The target is a HEPN domain-containing protein from Gammaproteobacteria: MSVQKMHGGATHTAEEFVLAGLEASKSVENNRLVAPVMVCFAFASELFLKGELANQGIDPCKEHSLWSLYKLLPEDRKNWVRRMYVHLVGDIEKASFEREIQRWSKSFIEIRYWHDQTSKEQAYFDFSNFIPNLAISLYNAYSHIDEFPIFEFPQLRGKHIK

The starting design is an 80-residue minibinder: SYEKELKKLYKKLEKPFKKILKELIKEEGYSEKKAKIVVKAGQVLFAIRHLRKKGRYQAVNELIGKNMDLIFEALDIMKS

The predicted pose of the binder on its target:
Amino acid sequence: MSVQKMHGGATHTAEEFVLAGLEASKSVENNRLVAPVMVCFAFASELFLKGELANQGIDPCKEHSLWSLYKLLPEDRKNWVRRMYVHLVGDIEKASFEREIQRWSKSFIEIRYWHDQTSKEQAYFDFSNFIPNLAISLYNAYSHIDEFPIFEFPQLRGKHIK
Amino acid sequence: SYEKELKKLYKKLEKPFKKILKELIKEEGYSEKKAKIVVKAGQVLFAIRHLRKKGRYQAVNELIGKNMDLIFEALDIMKS
Repeated sequence: MSVQKMHGGATHTAEEFVLAGLEASKSVENNRLVAPVMVCFAFASELFLKGELANQGIDPCKEHSLWSLYKLLPEDRKNWVRRMYVHLVGDIEKASFEREIQRWSKSFIEIRYWHDQTSKEQAYFDFSNFIPNLAISLYNAYSHIDEFPIFEFPQLRGKHIK
Repeated sequence: SYEKELKKLYKKLEKPFKKILKELIKEEGYSEKKAKIVVKAGQVLFAIRHLRKKGRYQAVNELIGKNMDLIFEALDIMKS
């Protein structure tokens, strides 16, 4: 499979799922959209991690687990997304951040568990807090650094640096 | 190699970011200290974007690692 073109496609798809998850979360009236929202953000998180691994020259192979993908990241890349999470969401220690990733790393499979075995209110709260926040942190950290407010200044608008 | 490219880039950014510094103080109400932090971080973020577009991901990693505290300090300032 060719090098960097596939990575751009995965990142674009991840962004679409973040936008879909955000839109769907605005319309959650009766908890019926919780599973689709969580799938959107979990899948986006997977794709952002795969995209960044590819940017680092690391083959994600057939990994689909968030934790397995996250473990492969260089430490600076791990610290970068955790610091973004802290900035956007709130304080979290490195070990706690990694435990949350481990807990939710099989999000697609655990959605069926939410419906069958756990209180809907309790499961809904847990899903809506970490996985969506992780996806947003990955979106900002790995995909949209150039959308930070500093780039909106007129002095930089439309400039091309060759 | 990317170090020479960055020197050229930072030189091109001096004038635009000097104007941004003045606007942060005059129009956005930043203290001079806070405005300088934001400008320094902005120059680094511009360099990171530039290097990412060129596929120089090792250089991006090094810049993020060296400047992580500065970048997040600036983002926190701009958030408030």

Three binder helices share the site. Helix 1 lies against target Phe153, Gln155, Leu156 and Ile161, helix 2 covers target Ile145, Asp146 and Phe151, and helix 3 follows the target helix bearing Arg77, Trp80, Arg83 and His87. Each candidate is compared with the parent sequence, the best design so far. All structures and binding effects here are computed, and would need confirming by experiment.

Q: What verdict would you give Ile64Tyr for binding the target?

A: Unfavourable; predicted binding goes down. Ile64, on binder helix 3, rests against target Trp80. Tyrosine's rigid ring may be too bulky there, but the candidate has no reliable pose to confirm it.

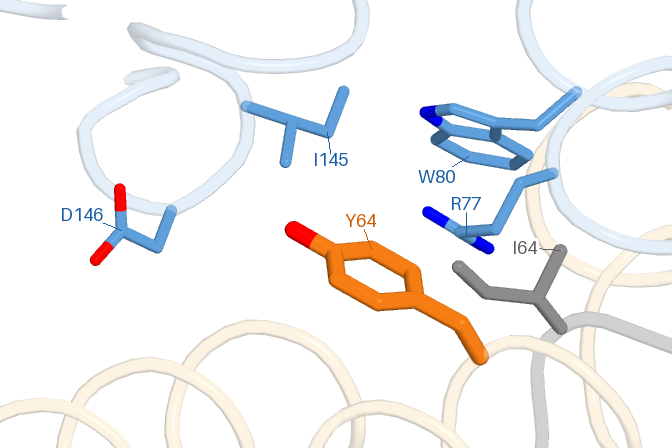
Ile64Tyr, with the old side chain gray, the new one orange, and target Arg77, Trp80, Ile145 and Asp146 blue. Here and below, any dashes link polar atoms that lie close in one sampled model; some don't hold up in repeat predictions, and the text doesn't count them.

Q: Does Phe72Trp favour or disfavour binding?

A: It is predicted to disfavour binding. Phe72, on binder helix 3, nestles among target Trp80, Arg83, Met84 and His87. The larger indole may overfill that space, although its placement is uncertain.

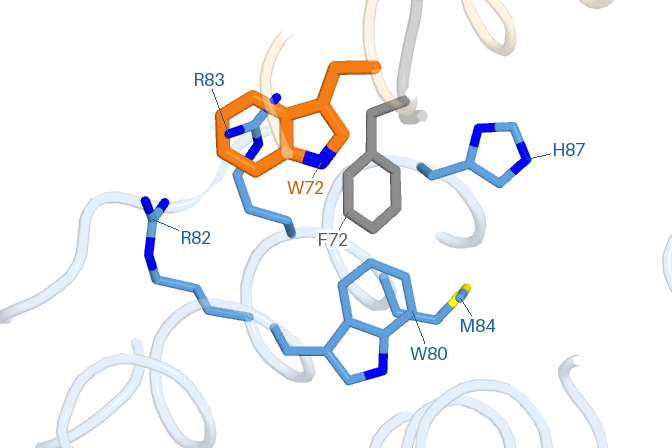
Phe72Trp overlaid on the parent pose, with target Trp80, Arg83, Met84 and His87.

Q: Is the Arg52Leu candidate a poorer binder than the parent sequence?

A: Yes, poorer in the prediction. Arg52, on binder helix 2, only grazes target Tyr142, Ser143 and Ile145, and the leucine version cannot be placed with confidence. Such light contacts do not explain the loss.

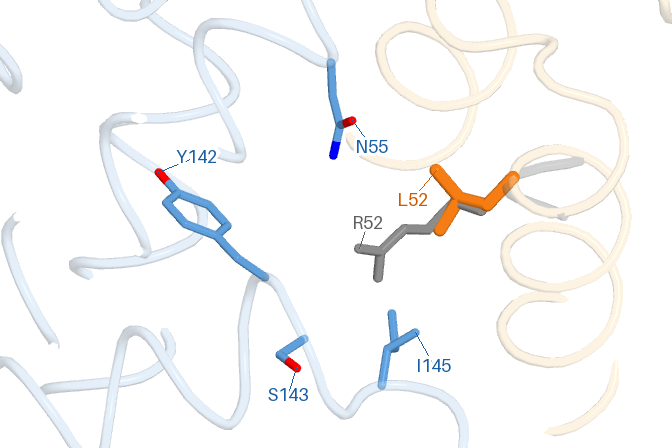
Arg52Leu overlaid on the parent pose, near target Tyr142, Ser143 and Ile145.

Q: Give me a call on Asn61Tyr: keep, cut, or indifferent?

A: Cut; modelled binding worsens. Asn61, on binder helix 3, hydrogen-bonds to target Gln56 and Arg77. No dependable pose emerges with tyrosine, whose ring may crowd those neighbours.

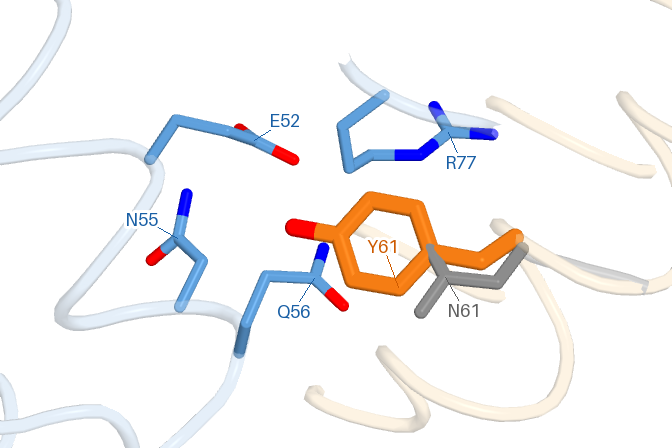
Asn61Tyr overlaid on the parent pose, beside target Gln56 and Arg77.

Q: Imagine a binder that differs from the parent sequence only by Gly42Trp. How would its affinity compare?

A: Predicted affinity is roughly unchanged, so glycine stays. On binder helix 2, Gly42 skims target Ile150, while tryptophan only brushes target Phe151 and Phe153. The pose shifts, adding helix 3 contacts with target Ile145 and Phe151 but breaking binder Asp69's salt bridge to target Arg83. The gains and losses may cancel.

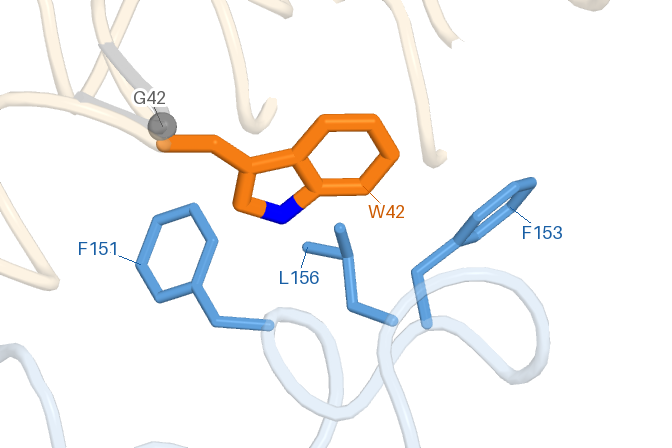
Gly42Trp, with the old binder overlaid on the new pose, near target Phe151 and Phe153.

Q: Is binding better after Leu24Tyr + His50Phe, or not?

A: It is predicted to be worse. Binder Leu24 (helix 1) leans on target Phe153, and binder His50 (helix 2) just reaches target Ile161. With both changed and the new pose unclear, neither can be blamed alone.

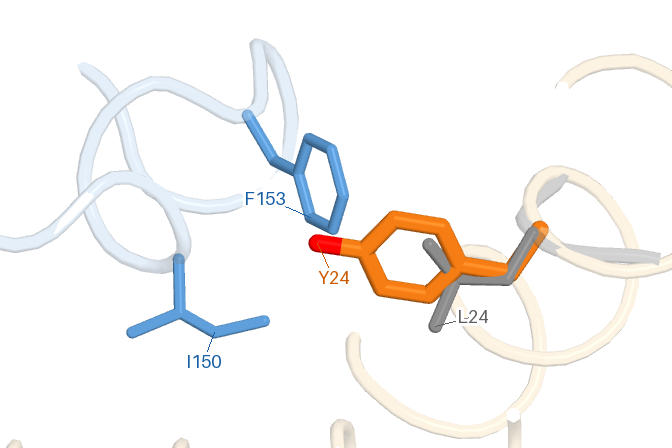
Leu24Tyr overlaid on the parent pose, with target Ile150 and Phe153.

Q: What is the verdict on Leu75Tyr?

A: Unfavourable; computed binding drops. Leu75, on binder helix 3, sits against target His87 and Phe148. A longer side chain with a polar tip may suit that spot less well, though the resulting geometry is uncertain.

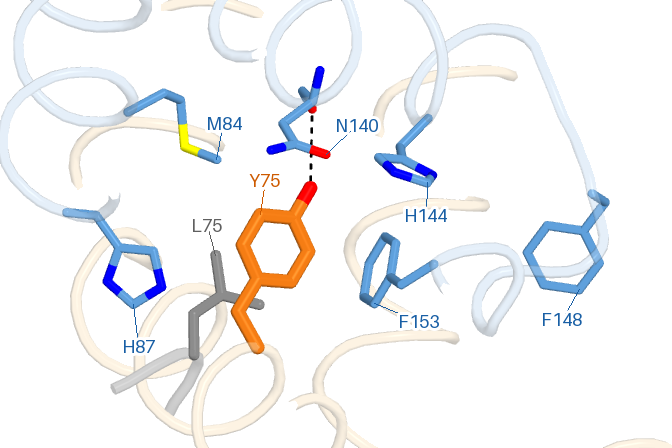
Leu75Tyr among target Met84, His87, His144 and Phe148.

Q: Does Glu23Tyr + Phe72Trp favour or disfavour binding?

A: It disfavours predicted binding, and yields no trustworthy pose. Binder helix 1 loses the glutamate that hydrogen-bonds to target Gln155, while helix 3 again takes a larger ring beside target Trp80. Phe72Trp is already unfavourable alone, so this says little about Glu23Tyr.

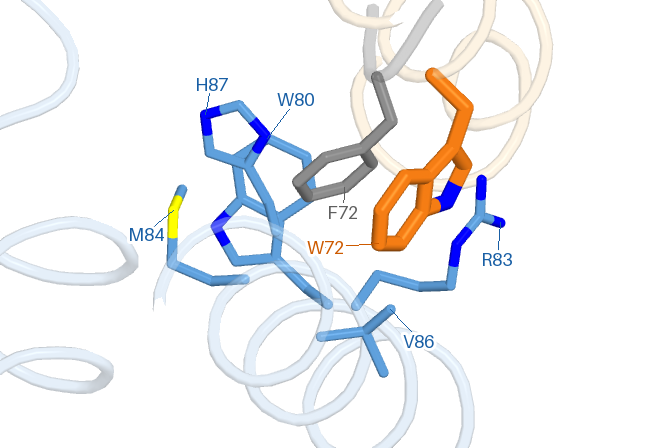
Phe72Trp overlaid on the parent pose, beside target Trp80, Arg83, Val86 and His87.

Q: Is Lys19Ser + Lys53Arg a poorer binder than the parent sequence?

A: No, it is predicted to be better, and both replacements carry forward. On binder helix 1, Lys19 merely lies against target Gln155, whereas serine's hydroxyl hydrogen-bonds to it. On binder helix 2, Lys53 has no steady partner, but arginine forms a salt bridge with target Asp146. Either new polar link could contribute.

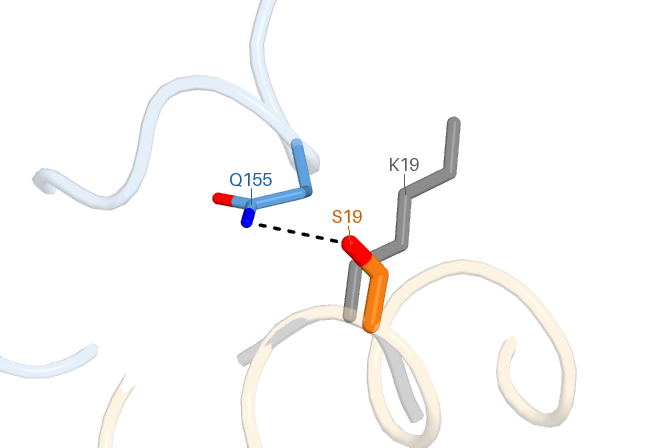
Lys19Ser beside target Gln155.

Q: Keep, cut, or indifferent on Gln58Ser + Met68Pro?

A: Cut; predicted binding worsens. Both sit on binder helix 3. Serine gives up glutamine's faint contact with target Asn55 and Gln56. Methionine spans target Asn79, Trp80 and Arg83, while proline reaches only Trp80 and, lacking a backbone NH, may distort the helix. Binder Arg53 also loses its salt bridge.

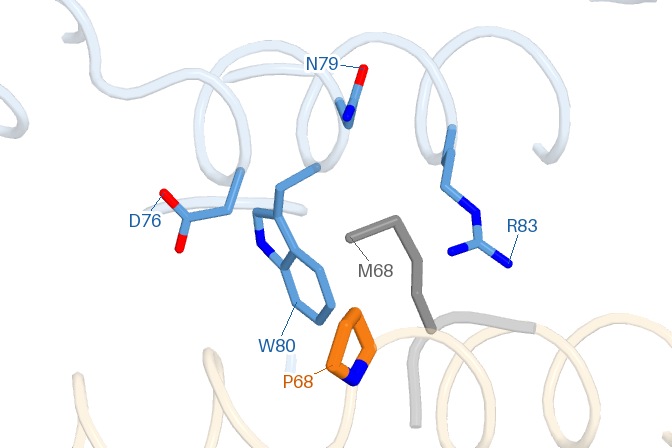
Met68Pro with target Asn79, Trp80 and Arg83.

Q: Imagine the parent sequence with only Ser19Lys + Met68Pro. How would its affinity compare?

A: Expected affinity is lower. The binder loses the hydroxyl that bonds to target Gln155 and the methionine that covers target Trp80. Either could matter, and the pose is too uncertain to separate them.

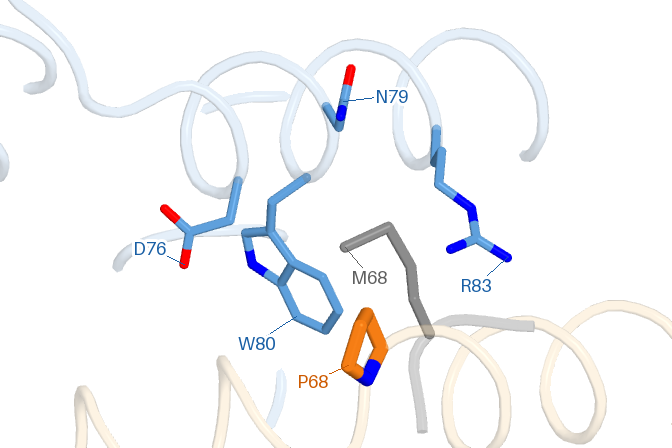
Met68Pro near target Asp76, Asn79, Trp80 and Arg83.

Q: Is binding better after Arg52Thr, or not?

A: It is predicted to be far worse, with no convincing pose. Binder Arg52 lightly touches target Tyr142, Ser143, Ile145 and now Asp146. Threonine, like leucine, is shorter and uncharged, which suggests that reach or positive charge matters near that aspartate.

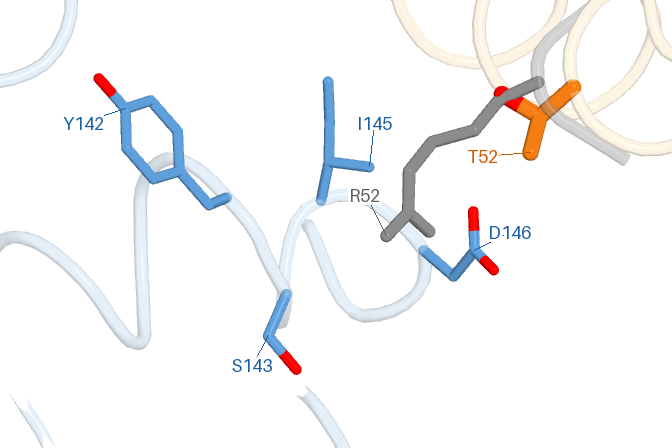
Arg52Thr overlaid on the parent pose, near target Tyr142, Ser143 and Asp146.

Q: What verdict would you give Ile64Gln?

A: Strongly favourable; predicted binding rises sharply, and the replacement is kept. Isoleucine only rests against target Arg77 and Trp80. Glutamine preserves the tryptophan contact and adds a hydrogen bond to the arginine. Its slim, flexible amide probably serves this partly polar spot in a way tyrosine's ring cannot.

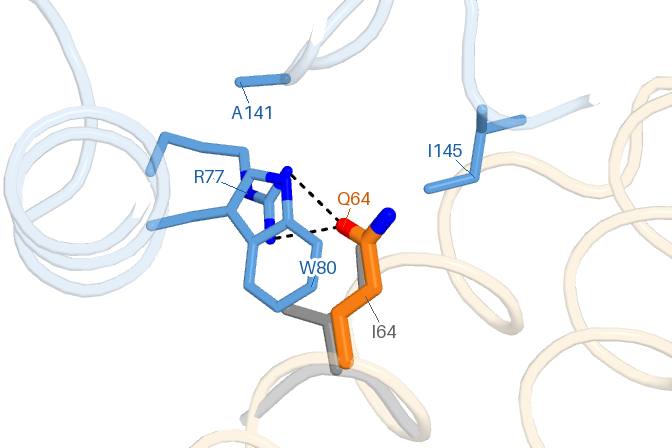
Ile64Gln with target Arg77, Trp80, Ala141 and Ile145.

Q: Does Ser19Lys on its own favour or disfavour binding?

A: It disfavours modelled binding. The hydrogen bond to target Gln155 reverts to simple packing, and binder Arg53 loses its salt bridge to target Asp146. This reversal supports a contribution from the serine itself, perhaps partly through how the binder is seated.

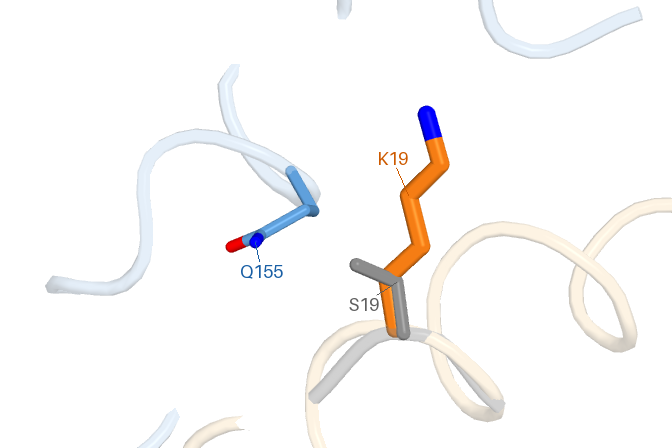
Ser19Lys beside target Gln155.

Q: Is the Asn61Ala candidate a poorer binder than the parent sequence?

A: No, it is a better predicted binder and becomes the parent sequence. Alanine gives up the hydrogen bond to target Gln56 but stays against target Arg77. Meanwhile, binder Tyr57 gains a backbone hydrogen bond to target Gln56, and binder Gln64 gains a hydrogen bond to target Trp80. A small side chain may let its neighbours settle, consistent with tyrosine's poor showing here.

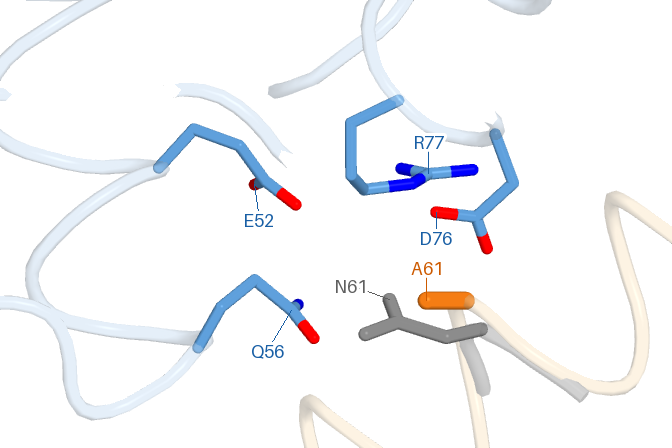
Asn61Ala near target Gln56, Asp76 and Arg77.

Q: Give me a call on Phe72Trp in this parent sequence: keep, cut, or indifferent?

A: Cut; computed binding worsens greatly. Tryptophan touches the same target residues as phenylalanine, but binder Asp76 loses its hydrogen bond to target His87, and binder Arg52 no longer presses against target Ser143. The extra bulk may nudge the interface out of alignment.

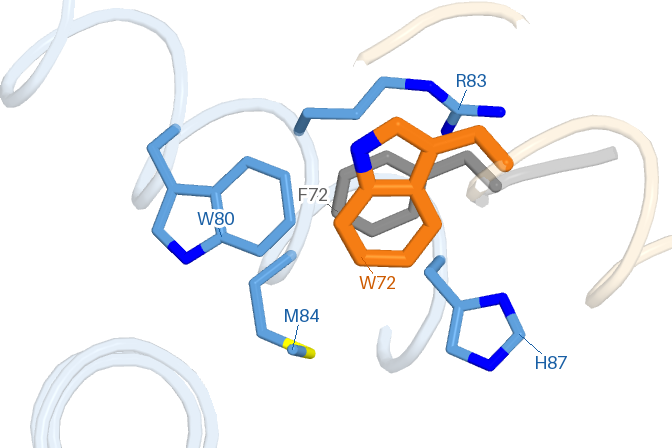
Phe72Trp among target Trp80, Arg83, Met84 and His87.

Q: Picture the parent sequence with Arg52Met + Ala61Tyr. How would its affinity compare?

A: Predicted affinity is much lower. By now, binder Arg52 hydrogen-bonds to the backbone of target Tyr142 and Ser143 and forms a salt bridge with target Asp146. Methionine trades these for nonpolar contact with target Met6 and Ile145. Tyrosine keeps alanine's contact with target Arg77 and adds target Met6 and Gln56. Lost charge and added bulk may both be responsible.

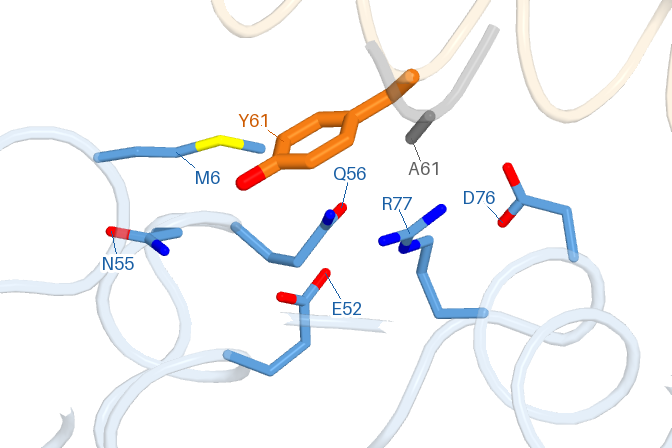
Ala61Tyr with target Met6, Gln56 and Arg77.

Q: Is binding better after Arg52Lys, or not?

A: Not better; predicted binding is about the same, so arginine stays. Lysine retains the salt bridge to target Asp146 and the hydrogen bond to target Ser143's backbone, though not the bond to target Tyr142. Set against the uncharged replacements, this suggests that a long, positive side chain is what counts.

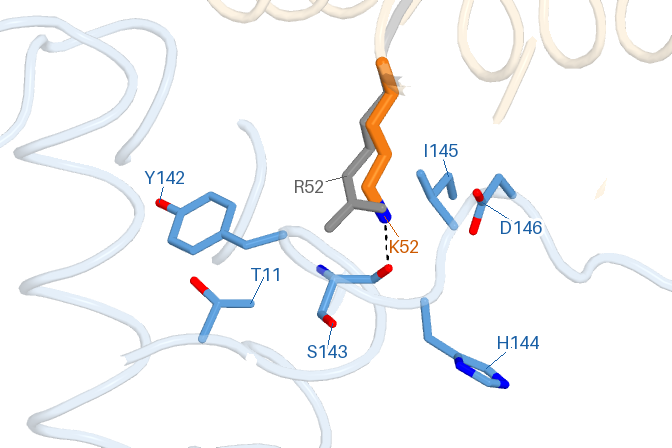
Arg52Lys beside target Tyr142, Ser143 and Asp146.

The best design overall carries Lys19Ser + Lys53Arg + Asn61Ala + Ile64Gln, has a confidently modelled interface, and is predicted to bind far better than the start: SYEKELKKLYKKLEKPFKSILKELIKEEGYSEKKAKIVVKAGQVLFAIRHLRRKGRYQAVAELQGKNMDLIFEALDIMKS

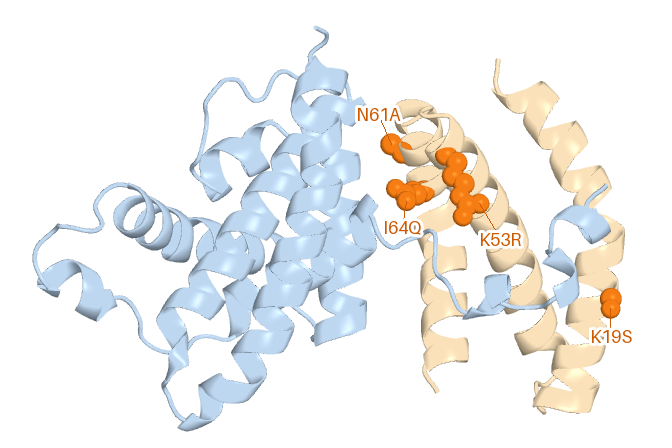
The whole final complex, with the target pale blue, the binder pale orange, and side chains that differ from the start as orange spheres.

For this target, the predictions favour moderately sized hydrophobic side chains flanked by well-placed polar ones. On binder helix 3, Met68, Phe72 and Leu75 cover the surface around target Trp80, Met84 and Phe148. Nearby, the favoured residue at binder position 64 is glutamine, which bonds to target Arg77 and Trp80, with a small alanine at 61.

On binder helix 2, Leu45 and Phe46 cover target Phe151, and position 52 does best with arginine or lysine facing target Asp146. Binder Arg53 is less certain, since it is never tested alone and its salt bridge is not among the final contacts. On binder helix 1, serine is preferred to lysine at 19, where it hydrogen-bonds to target Gln155.

The predictions argue against tryptophan at binder position 72, tyrosine at 61, 64 or 75, and uncharged residues at 52. Proline at 68 also looks risky, although it appears only alongside other replacements.